# A nanobody against a BON domain-containing protein

The surface covered by this nanobody combines helix, strand and loop, with charged side chains lying beside aromatic and aliphatic ones. It belongs to a BON domain-containing protein from Desulfocurvibacter africanus. All structures and binding outcomes here are computed predictions, and none comes from an experiment.

Target sequence: MNDEVKKLAAIIEHMTSMARKHAASHCELGWWVVLCGGALEPDDFDQRERMRERLVELVRELGIPLQEHVWVWDELNQAQLVVGRFPSYEQAMDKAELLSERIKNVCDGVAVRVMQELEEGRG

Starting nanobody: EVQLVESGGGLVQAGESLRLSCAASGSTSGIAMMGWYRQPPGKQREGVAAIYTFGSTYYAESVKGRFAISKANAKNTVYLQMNSLRPEDTAVYYCKVLRSYYFYWGQGTQVTVSS

This is the structural model for those sequences.
Amino acid sequence: MNDEVKKLAAIIEHMTSMARKHAASHCELGWWVVLCGGALEPDDFDQRERMRERLVELVRELGIPLQEHVWVWDELNQAQLVVGRFPSYEQAMDKAELLSERIKNVCDGVAVRVMQELEEGRG
Amino acid sequence: EVQLVESGGGLVQAGESLRLSCAASGSTSGIAMMGWYRQPPGKQREGVAAIYTFGSTYYAESVKGRFAISKANAKNTVYLQMNSLRPEDTAVYYCKVLRSYYFYWGQGTQVTVSS
Repeated sequence: MNDEVKKLAAIIEHMTSMARKHAASHCELGWWVVLCGGALEPDDFDQRERMRERLVELVRELGIPLQEHVWVWDELNQAQLVVGRFPSYEQAMDKAELLSERIKNVCDGVAVRVMQELEEGRG
Repeated sequence: EVQLVESGGGLVQAGESLRLSCAASGSTSGIAMMGWYRQPPGKQREGVAAIYTFGSTYYAESVKGRFAISKANAKNTVYLQMNSLRPEDTAVYYCKVLRSYYFYWGQGTQVTVSS
């Protein structure tokens, strides 16, 4: 957690600074651009990891300069990799549209979506 | 470049516990996933447990409830606590790490469970 949080910690510190600017005790979360890949078999560890590896390879092929790879919790049994983080929904949507166009020419079955950043668990 | 060193393997009797450790060194910033795999004698390597960025975990069905994966981020170390060991858990256990776009493997540590 701490090493992967090294970049996430910088993001969290940025979120803390944004909360001060809003003059509130609550931190406002950013927006994620997420690549949604293949289905994950619920009971097949190795298949699940192969699908995640395919998304990592796609990110590399697309040349996305992402220093950390954050996985969205896969309750839907779908590989979901965060590939961008932005302070506003509009910025995230603009990026998502550009990525969608690039992916159309490379791969079927991979979608791009925007979601609000998940807060790291406190529990 | 990441270097991985596993430790904690050995010979134990069925029902006993072992704790495996995997220390990552070198360029360790940005580790997104750490996991354990095993290769039983005469079989293909299979996944055992993984831990991800927000601390979520996933386990192979054969080890759920008996094994627990955890990490100490300050030490860049992942652990596998193996309880209620069975002879079929006998294998070489490997650490695997995802950093940036690449996966790294340790050299493996032998676990032998006698009946």

Numbering is sequential along each chain, without an antibody scheme. Substitutions are always in the binder, and the partners they touch belong to the target.

## Around target Glu53, His69 and Trp71

Binder Phe103, in CDR3, rests against target Glu53. What does p.Phe103Tyr do?

Predicted binding is improved, making this the best design so far. Tyr103 still rests on Glu53, while binder Tyr101 loses contact with target Val56. The contacts do not explain the gain.

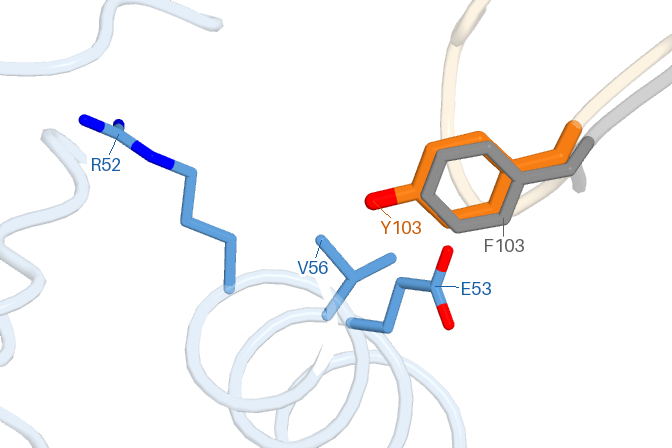
Substitution p.Phe103Tyr, with the old side chain gray, the new one orange, and target Arg52, Glu53 and Val56 blue. In every panel, a dashed line is a polar contact in that particular model; a bond that most other predictions lack is treated as absent in the text.

In CDR2, binder Tyr52 hydrogen-bonds to Glu49 and lies against Arg52 and Trp71, while Tyr103 touches Glu53. What follows from p.Tyr52Asp with p.Tyr103Arg?

The modelled interface deteriorates sharply, and the pair is dropped. The binder cannot be placed reliably, so its new contacts are unknown. Losing aromatic packing is a plausible cause, but neither substitution can be singled out.

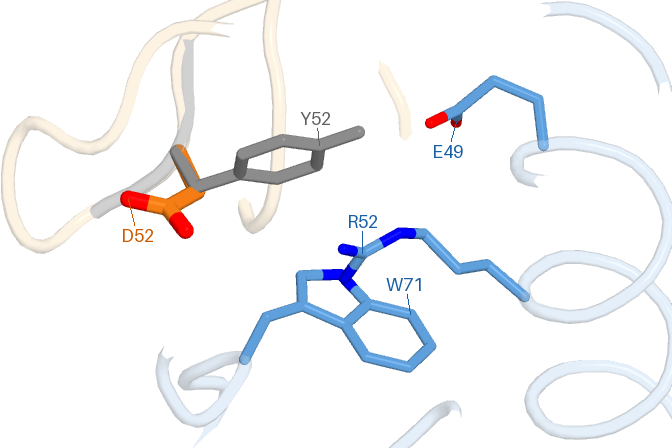
Substitution p.Tyr52Asp, overlaid on the earlier design's pose, near target Glu49, Arg52 and Trp71.

Binder Ala32, in CDR1, touches His69, and the backbone of Ser100, in CDR3, hydrogen-bonds to that histidine. How do p.Ala32Ser and p.Ser100Asn fare?

Predicted binding is essentially unchanged, so neither is adopted. Ser32 adds a hydrogen bond to Trp71, Asn100 bonds to His69, and binder Thr53 bonds to the Trp71 backbone. These bonds may only repay the cost of displacing water.

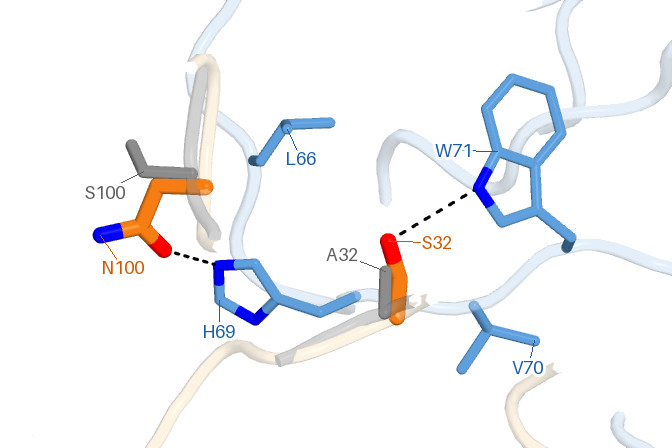
Substitutions p.Ala32Ser and p.Ser100Asn beside target Leu66, His69, Val70 and Trp71.

With binder Ala32 still against His69, and Tyr52 against Glu49, Arg52 and Trp71, what if p.Ala32Ser accompanies p.Tyr52Phe?

This design reduces predicted binding and is set aside. Phe52 keeps the ring contacts but loses the Glu49 hydrogen bond, which binder Tyr37 picks up. Ser32 only grazes the target. The missing hydroxyl may matter, although the pairing leaves that uncertain.

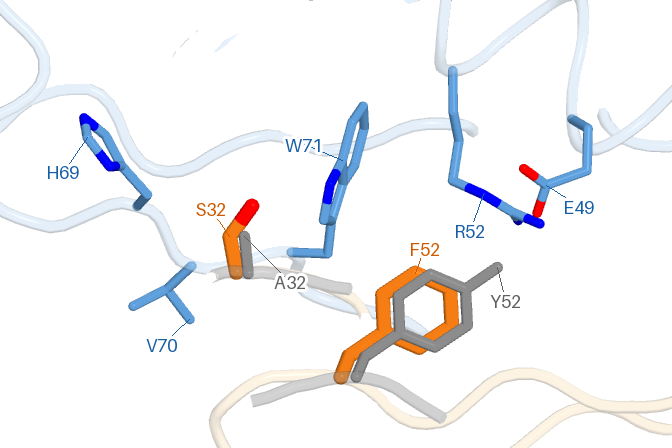
Substitutions p.Tyr52Phe and p.Ala32Ser with target Glu49, Arg52, His69 and Trp71.

## Around target Arg48, Arg52 and Arg60

Binder Tyr58, in CDR2, lies against Phe45 and Arg48. What is the effect of p.Tyr58Asp?

The modelled interface improves, and Asp58 is carried forward. It still touches Phe45 and forms salt bridges with Arg48 and Arg52, which probably outweigh repulsion from nearby target Glu49. Binder Ser56, Tyr59 and Ala60 also gain contacts with Trp73, Arg48 and Phe45, respectively.

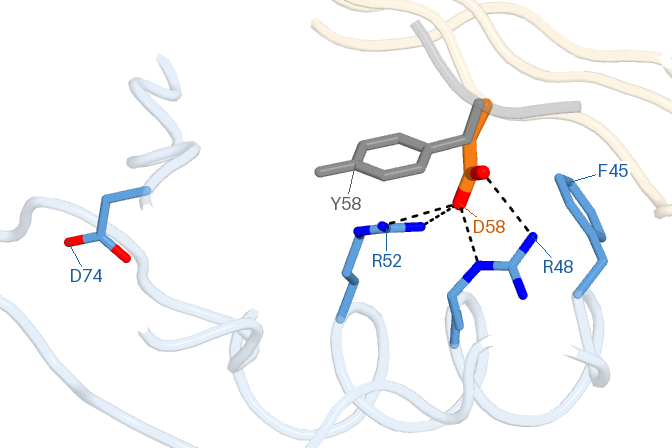
Substitution p.Tyr58Asp among target Phe45, Arg48, Arg52 and Asp74.

Binder Asp58 now bridges those arginines, while Tyr101, in CDR3, touches Val59 and Arg60 and hydrogen-bonds to the backbone of Ile64 and Leu66. What comes of p.Asp58Thr plus p.Tyr101Ser?

Predicted binding is greatly reduced, and both are discarded. Thr58 retains only Phe45, and Ser101 only a backbone hydrogen bond to Arg60. Lost salt bridges and lost packing could both contribute.

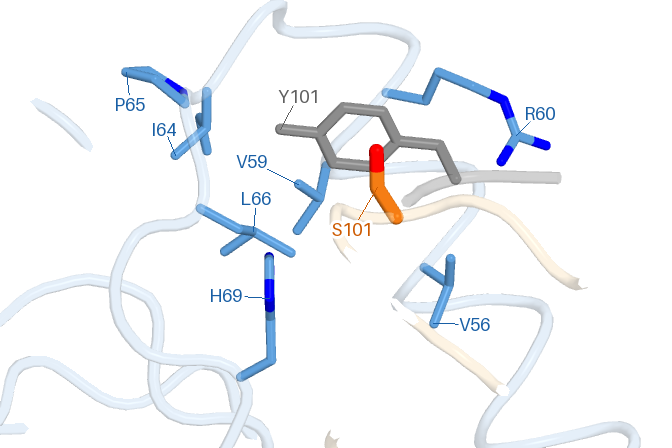
Substitution p.Tyr101Ser near target Val59, Arg60, Ile64 and Leu66.

In the best design so far, binder Tyr52 hydrogen-bonds to target Glu49 and Arg52 and packs against Arg52, Trp71 and Trp73. How does p.Tyr52Phe behave alone?

The modelled interface deteriorates, so tyrosine stays. Phe52 touches Arg52 and Trp73 but loses the hydrogen bonds and the Trp71 contact. Although binder Tyr37 and Lys96 now engage Glu49, they apparently cannot replace the hydroxyl.

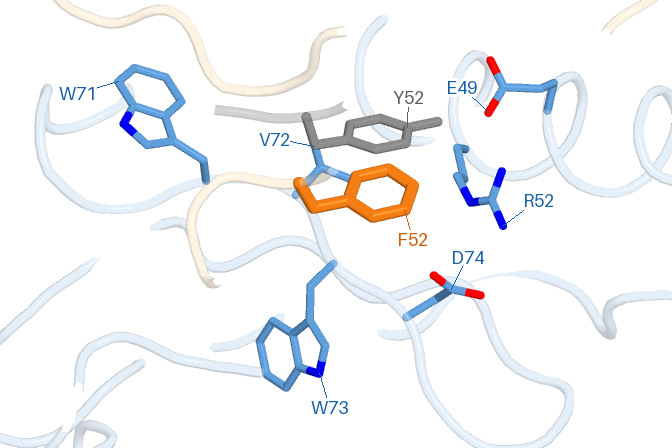
Substitution p.Tyr52Phe beside target Glu49, Arg52, Trp71 and Trp73.

Binder Ala32 touches His69, and Tyr101 reaches Val59, Arg60 and the backbone of Ile64 and Leu66. What happens with p.Ala32Ser and p.Tyr101Thr?

Together they improve predicted binding, and both are kept. Ser32 holds His69 and hydrogen-bonds to Trp71. Thr101 retains Val59 and Arg60 and bonds to Arg60 through its backbone. Binder Phe54 gains contact with Glu120, and Tyr103 with Val56. Threonine's methyl group may preserve packing that serine cannot, but the credit cannot be divided between the substitutions.

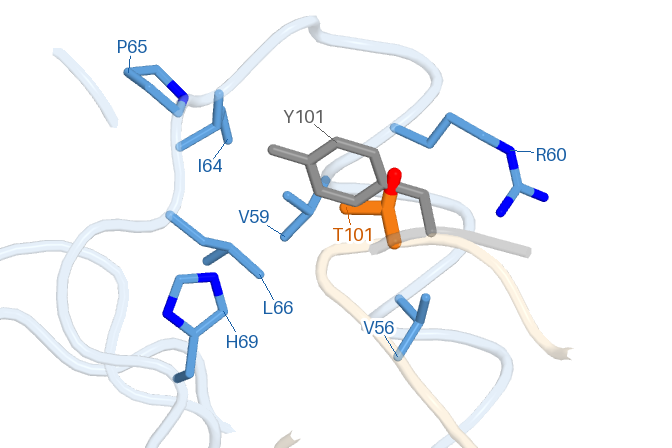
Substitution p.Tyr101Thr near target Val59, Arg60, Ile64 and Leu66.

## Around target Arg48, Glu53 and Val70

The backbone of binder Tyr59, in CDR2, hydrogen-bonds to Arg48, and Tyr103 covers Glu53 and Val56. How does the design respond to p.Tyr59Glu and p.Tyr103Arg?

A large reduction in predicted binding rules the pair out. Glu59 keeps the backbone bond, whereas Arg103 scarcely reaches Glu53 and leaves Val56. That suggests position 103 as the cause without isolating it.

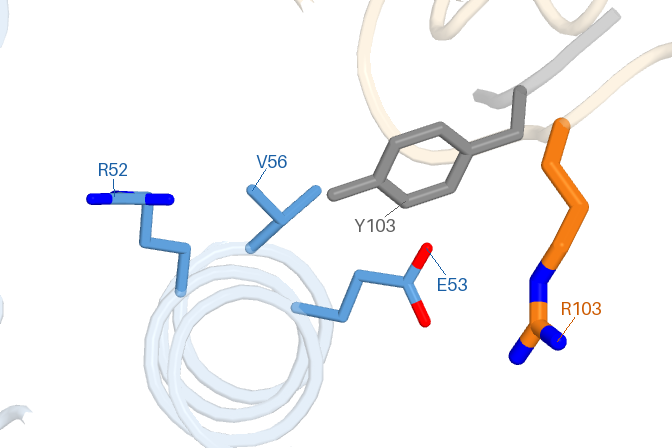
Substitution p.Tyr103Arg with target Arg52, Glu53 and Val56.

Binder Phe54, in CDR2, nestles against target Trp32, Val70 and Glu120. What does p.Phe54Leu change?

Predicted binding is reduced, and phenylalanine remains. Leu54 reaches only Val70, and CDR3 loses contacts with target Val56 and Val59. Leucine is hydrophobic too, but probably lacks the breadth to span this patch.

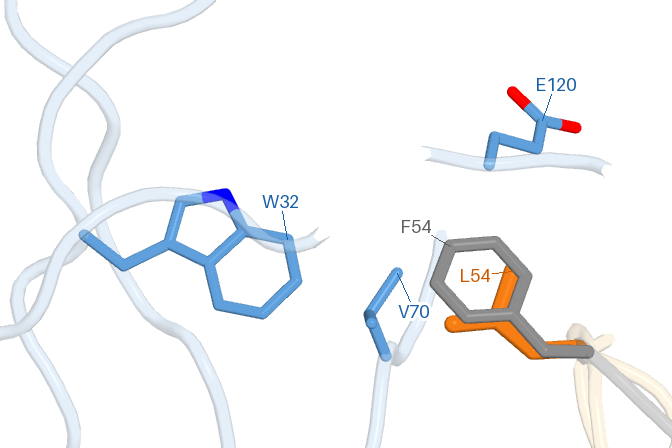
Substitution p.Phe54Leu facing target Trp32, Val70 and Glu120.

Binder Asp58 touches Phe45 and Trp73 and pairs with Arg48 and Arg52, close to Glu49. What results from p.Asp58Trp?

The modelled interface deteriorates severely, so aspartate is retained. No dependable bound arrangement emerges. Tryptophan removes the charge that suits the arginines, and its bulk may be hard to accommodate.

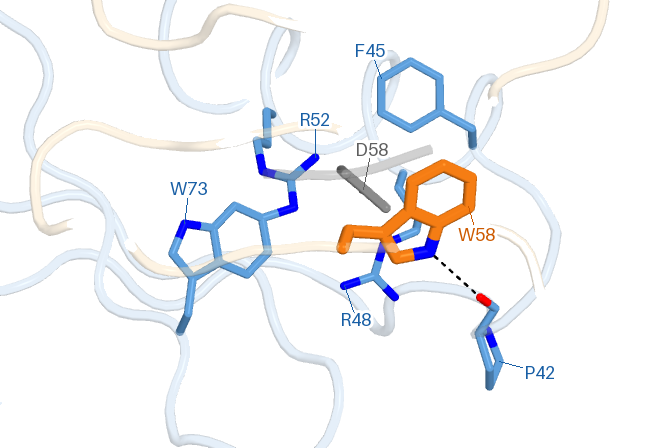
Substitution p.Asp58Trp with target Phe45, Arg48, Arg52 and Trp73.

Binder Phe54 meets Trp32, Val70 and Glu120, and Tyr103 meets Glu53 and Val56. With a glutamate at each site, how do p.Phe54Lys and p.Tyr103Lys perform?

They reduce predicted binding and are not kept. Lys54 forms a salt bridge with Glu68 and touches Val70 and Gly123, while Lys103 pairs with Glu53. Packing against target Trp32, Val56 and Val59 is lost, and exposed salt bridges may be too weak to compensate.

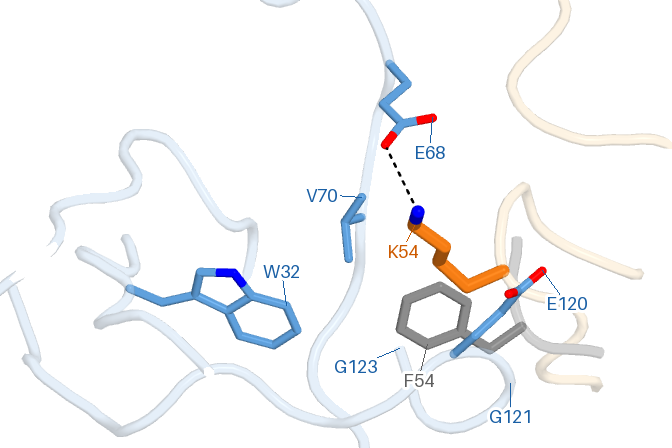
Substitution p.Phe54Lys near target Trp32, Glu68, Val70 and Glu120.

## Around target Val56, Trp71 and Trp32

Binder Leu98, in CDR3, sits against Val56 and Trp71. Where does p.Leu98Phe lead?

Predicted binding is much reduced, leaving leucine in place. Phe98 keeps Val56 but trades Trp71 for His69. Binder Ala60, Thr101 and Tyr102 lose packing as well, suggesting that the ring shifts the whole fit.

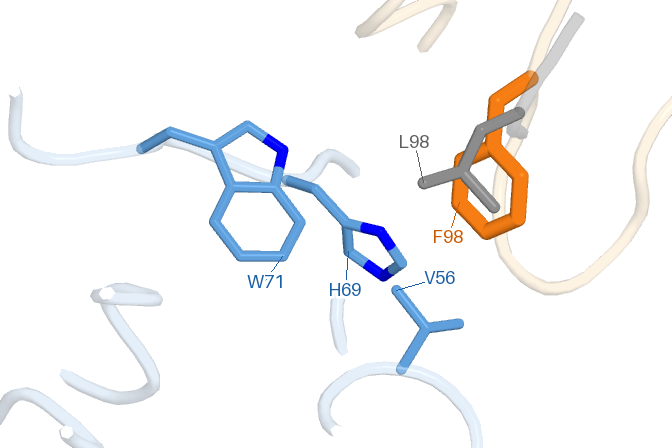
Substitution p.Leu98Phe beside target Val56, His69 and Trp71.

Binder Tyr103 still lies over Glu53 and Val56. What does p.Tyr103Arg do by itself?

The modelled interface deteriorates markedly, and the design is rejected. Arg103 forms a salt bridge with Glu53 but gives up Val56, which binder Thr101 now touches, and binder Tyr102 leaves Arg60. Ring packing appears more valuable here than complementary charge.

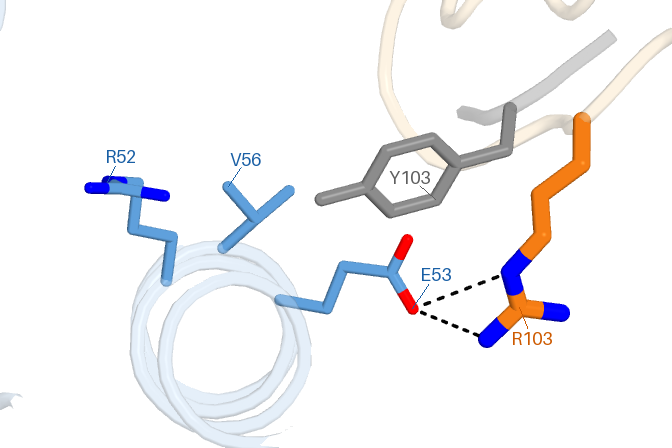
Substitution p.Tyr103Arg facing target Arg52, Glu53 and Val56.

Binder Leu98 and Tyr103 share Val56, and also touch Trp71 and Glu53, respectively. What about p.Leu98Ile with p.Tyr103His?

Predicted binding is reduced, so the best design so far stands. Ile98 merely brushes Glu49, His103 hardly meets Glu53, and neither holds Val56. Altered branching and a smaller ring may each loosen the packing.

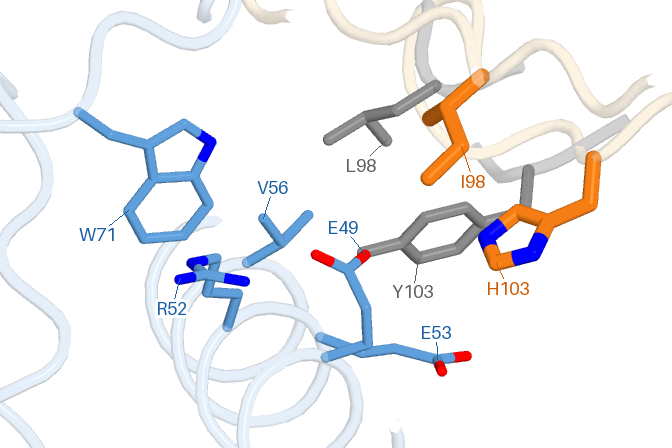
Substitutions p.Tyr103His and p.Leu98Ile with target Glu49, Glu53, Val56 and Trp71.

Binder Phe54 spans Trp32, Val70 and Glu120, while the Tyr59 backbone bonds to Arg48. How do p.Phe54Asn and p.Tyr59His turn out?

The modelled interface deteriorates, and neither is retained. His59 preserves the backbone bond, but Asn54 leaves the patch and only skims Trp71 and Trp73. Loss of the phenyl ring is the likelier cause, consistent with the leucine result at position 54.

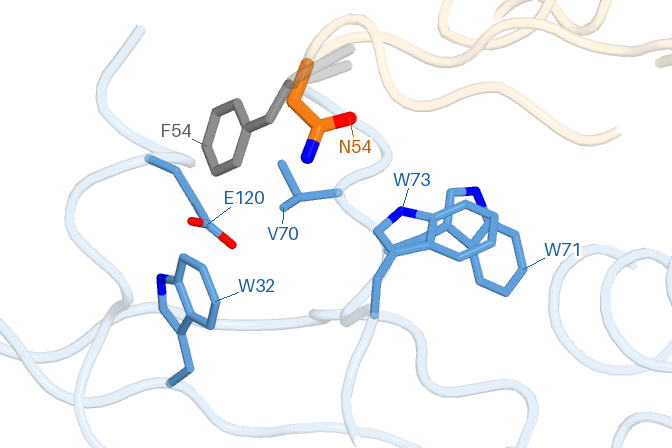
Substitution p.Phe54Asn near target Trp32, Val70, Trp71, Trp73 and Glu120.

## The whole interface

The best design overall carries p.Ala32Ser, p.Tyr58Asp, p.Tyr101Thr and p.Phe103Tyr. Its predicted binding is greatly improved over the start, and its interface is modelled with confidence.

Final nanobody: EVQLVESGGGLVQAGESLRLSCAASGSTSGISMMGWYRQPPGKQREGVAAIYTFGSTDYAESVKGRFAISKANAKNTVYLQMNSLRPEDTAVYYCKVLRSTYYYWGQGTQVTVSS

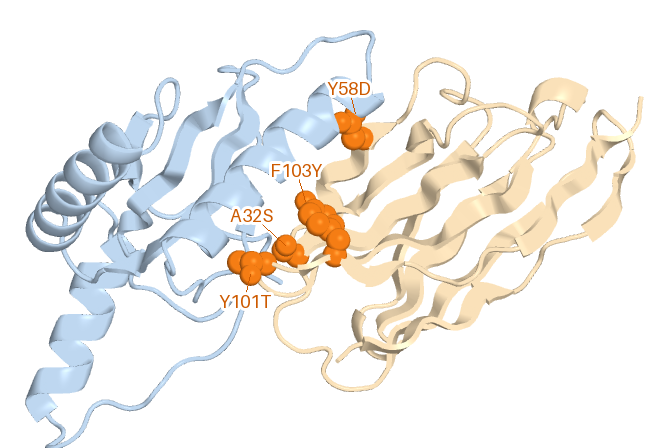
The final complex, with the target pale blue, the binder pale orange and side chains that differ from the start as orange spheres.

In the binder's CDR2, the predictions favor aspartate at 58 facing target Arg48 and Arg52, tyrosine with its hydrogen-bonding hydroxyl at 52, and phenylalanine at 54 across target Trp32 and Val70. In CDR3, they favor leucine at 98 and tyrosine at 103 around target Val56. Threonine at 101 and serine at 32 are supported as a pair.

They disfavor extra bulk at binder position 98, tryptophan at 58, and removal of the hydroxyl at 52 or the ring at 54. They also disfavor a positive side chain at 103, even when it makes a salt bridge with the target.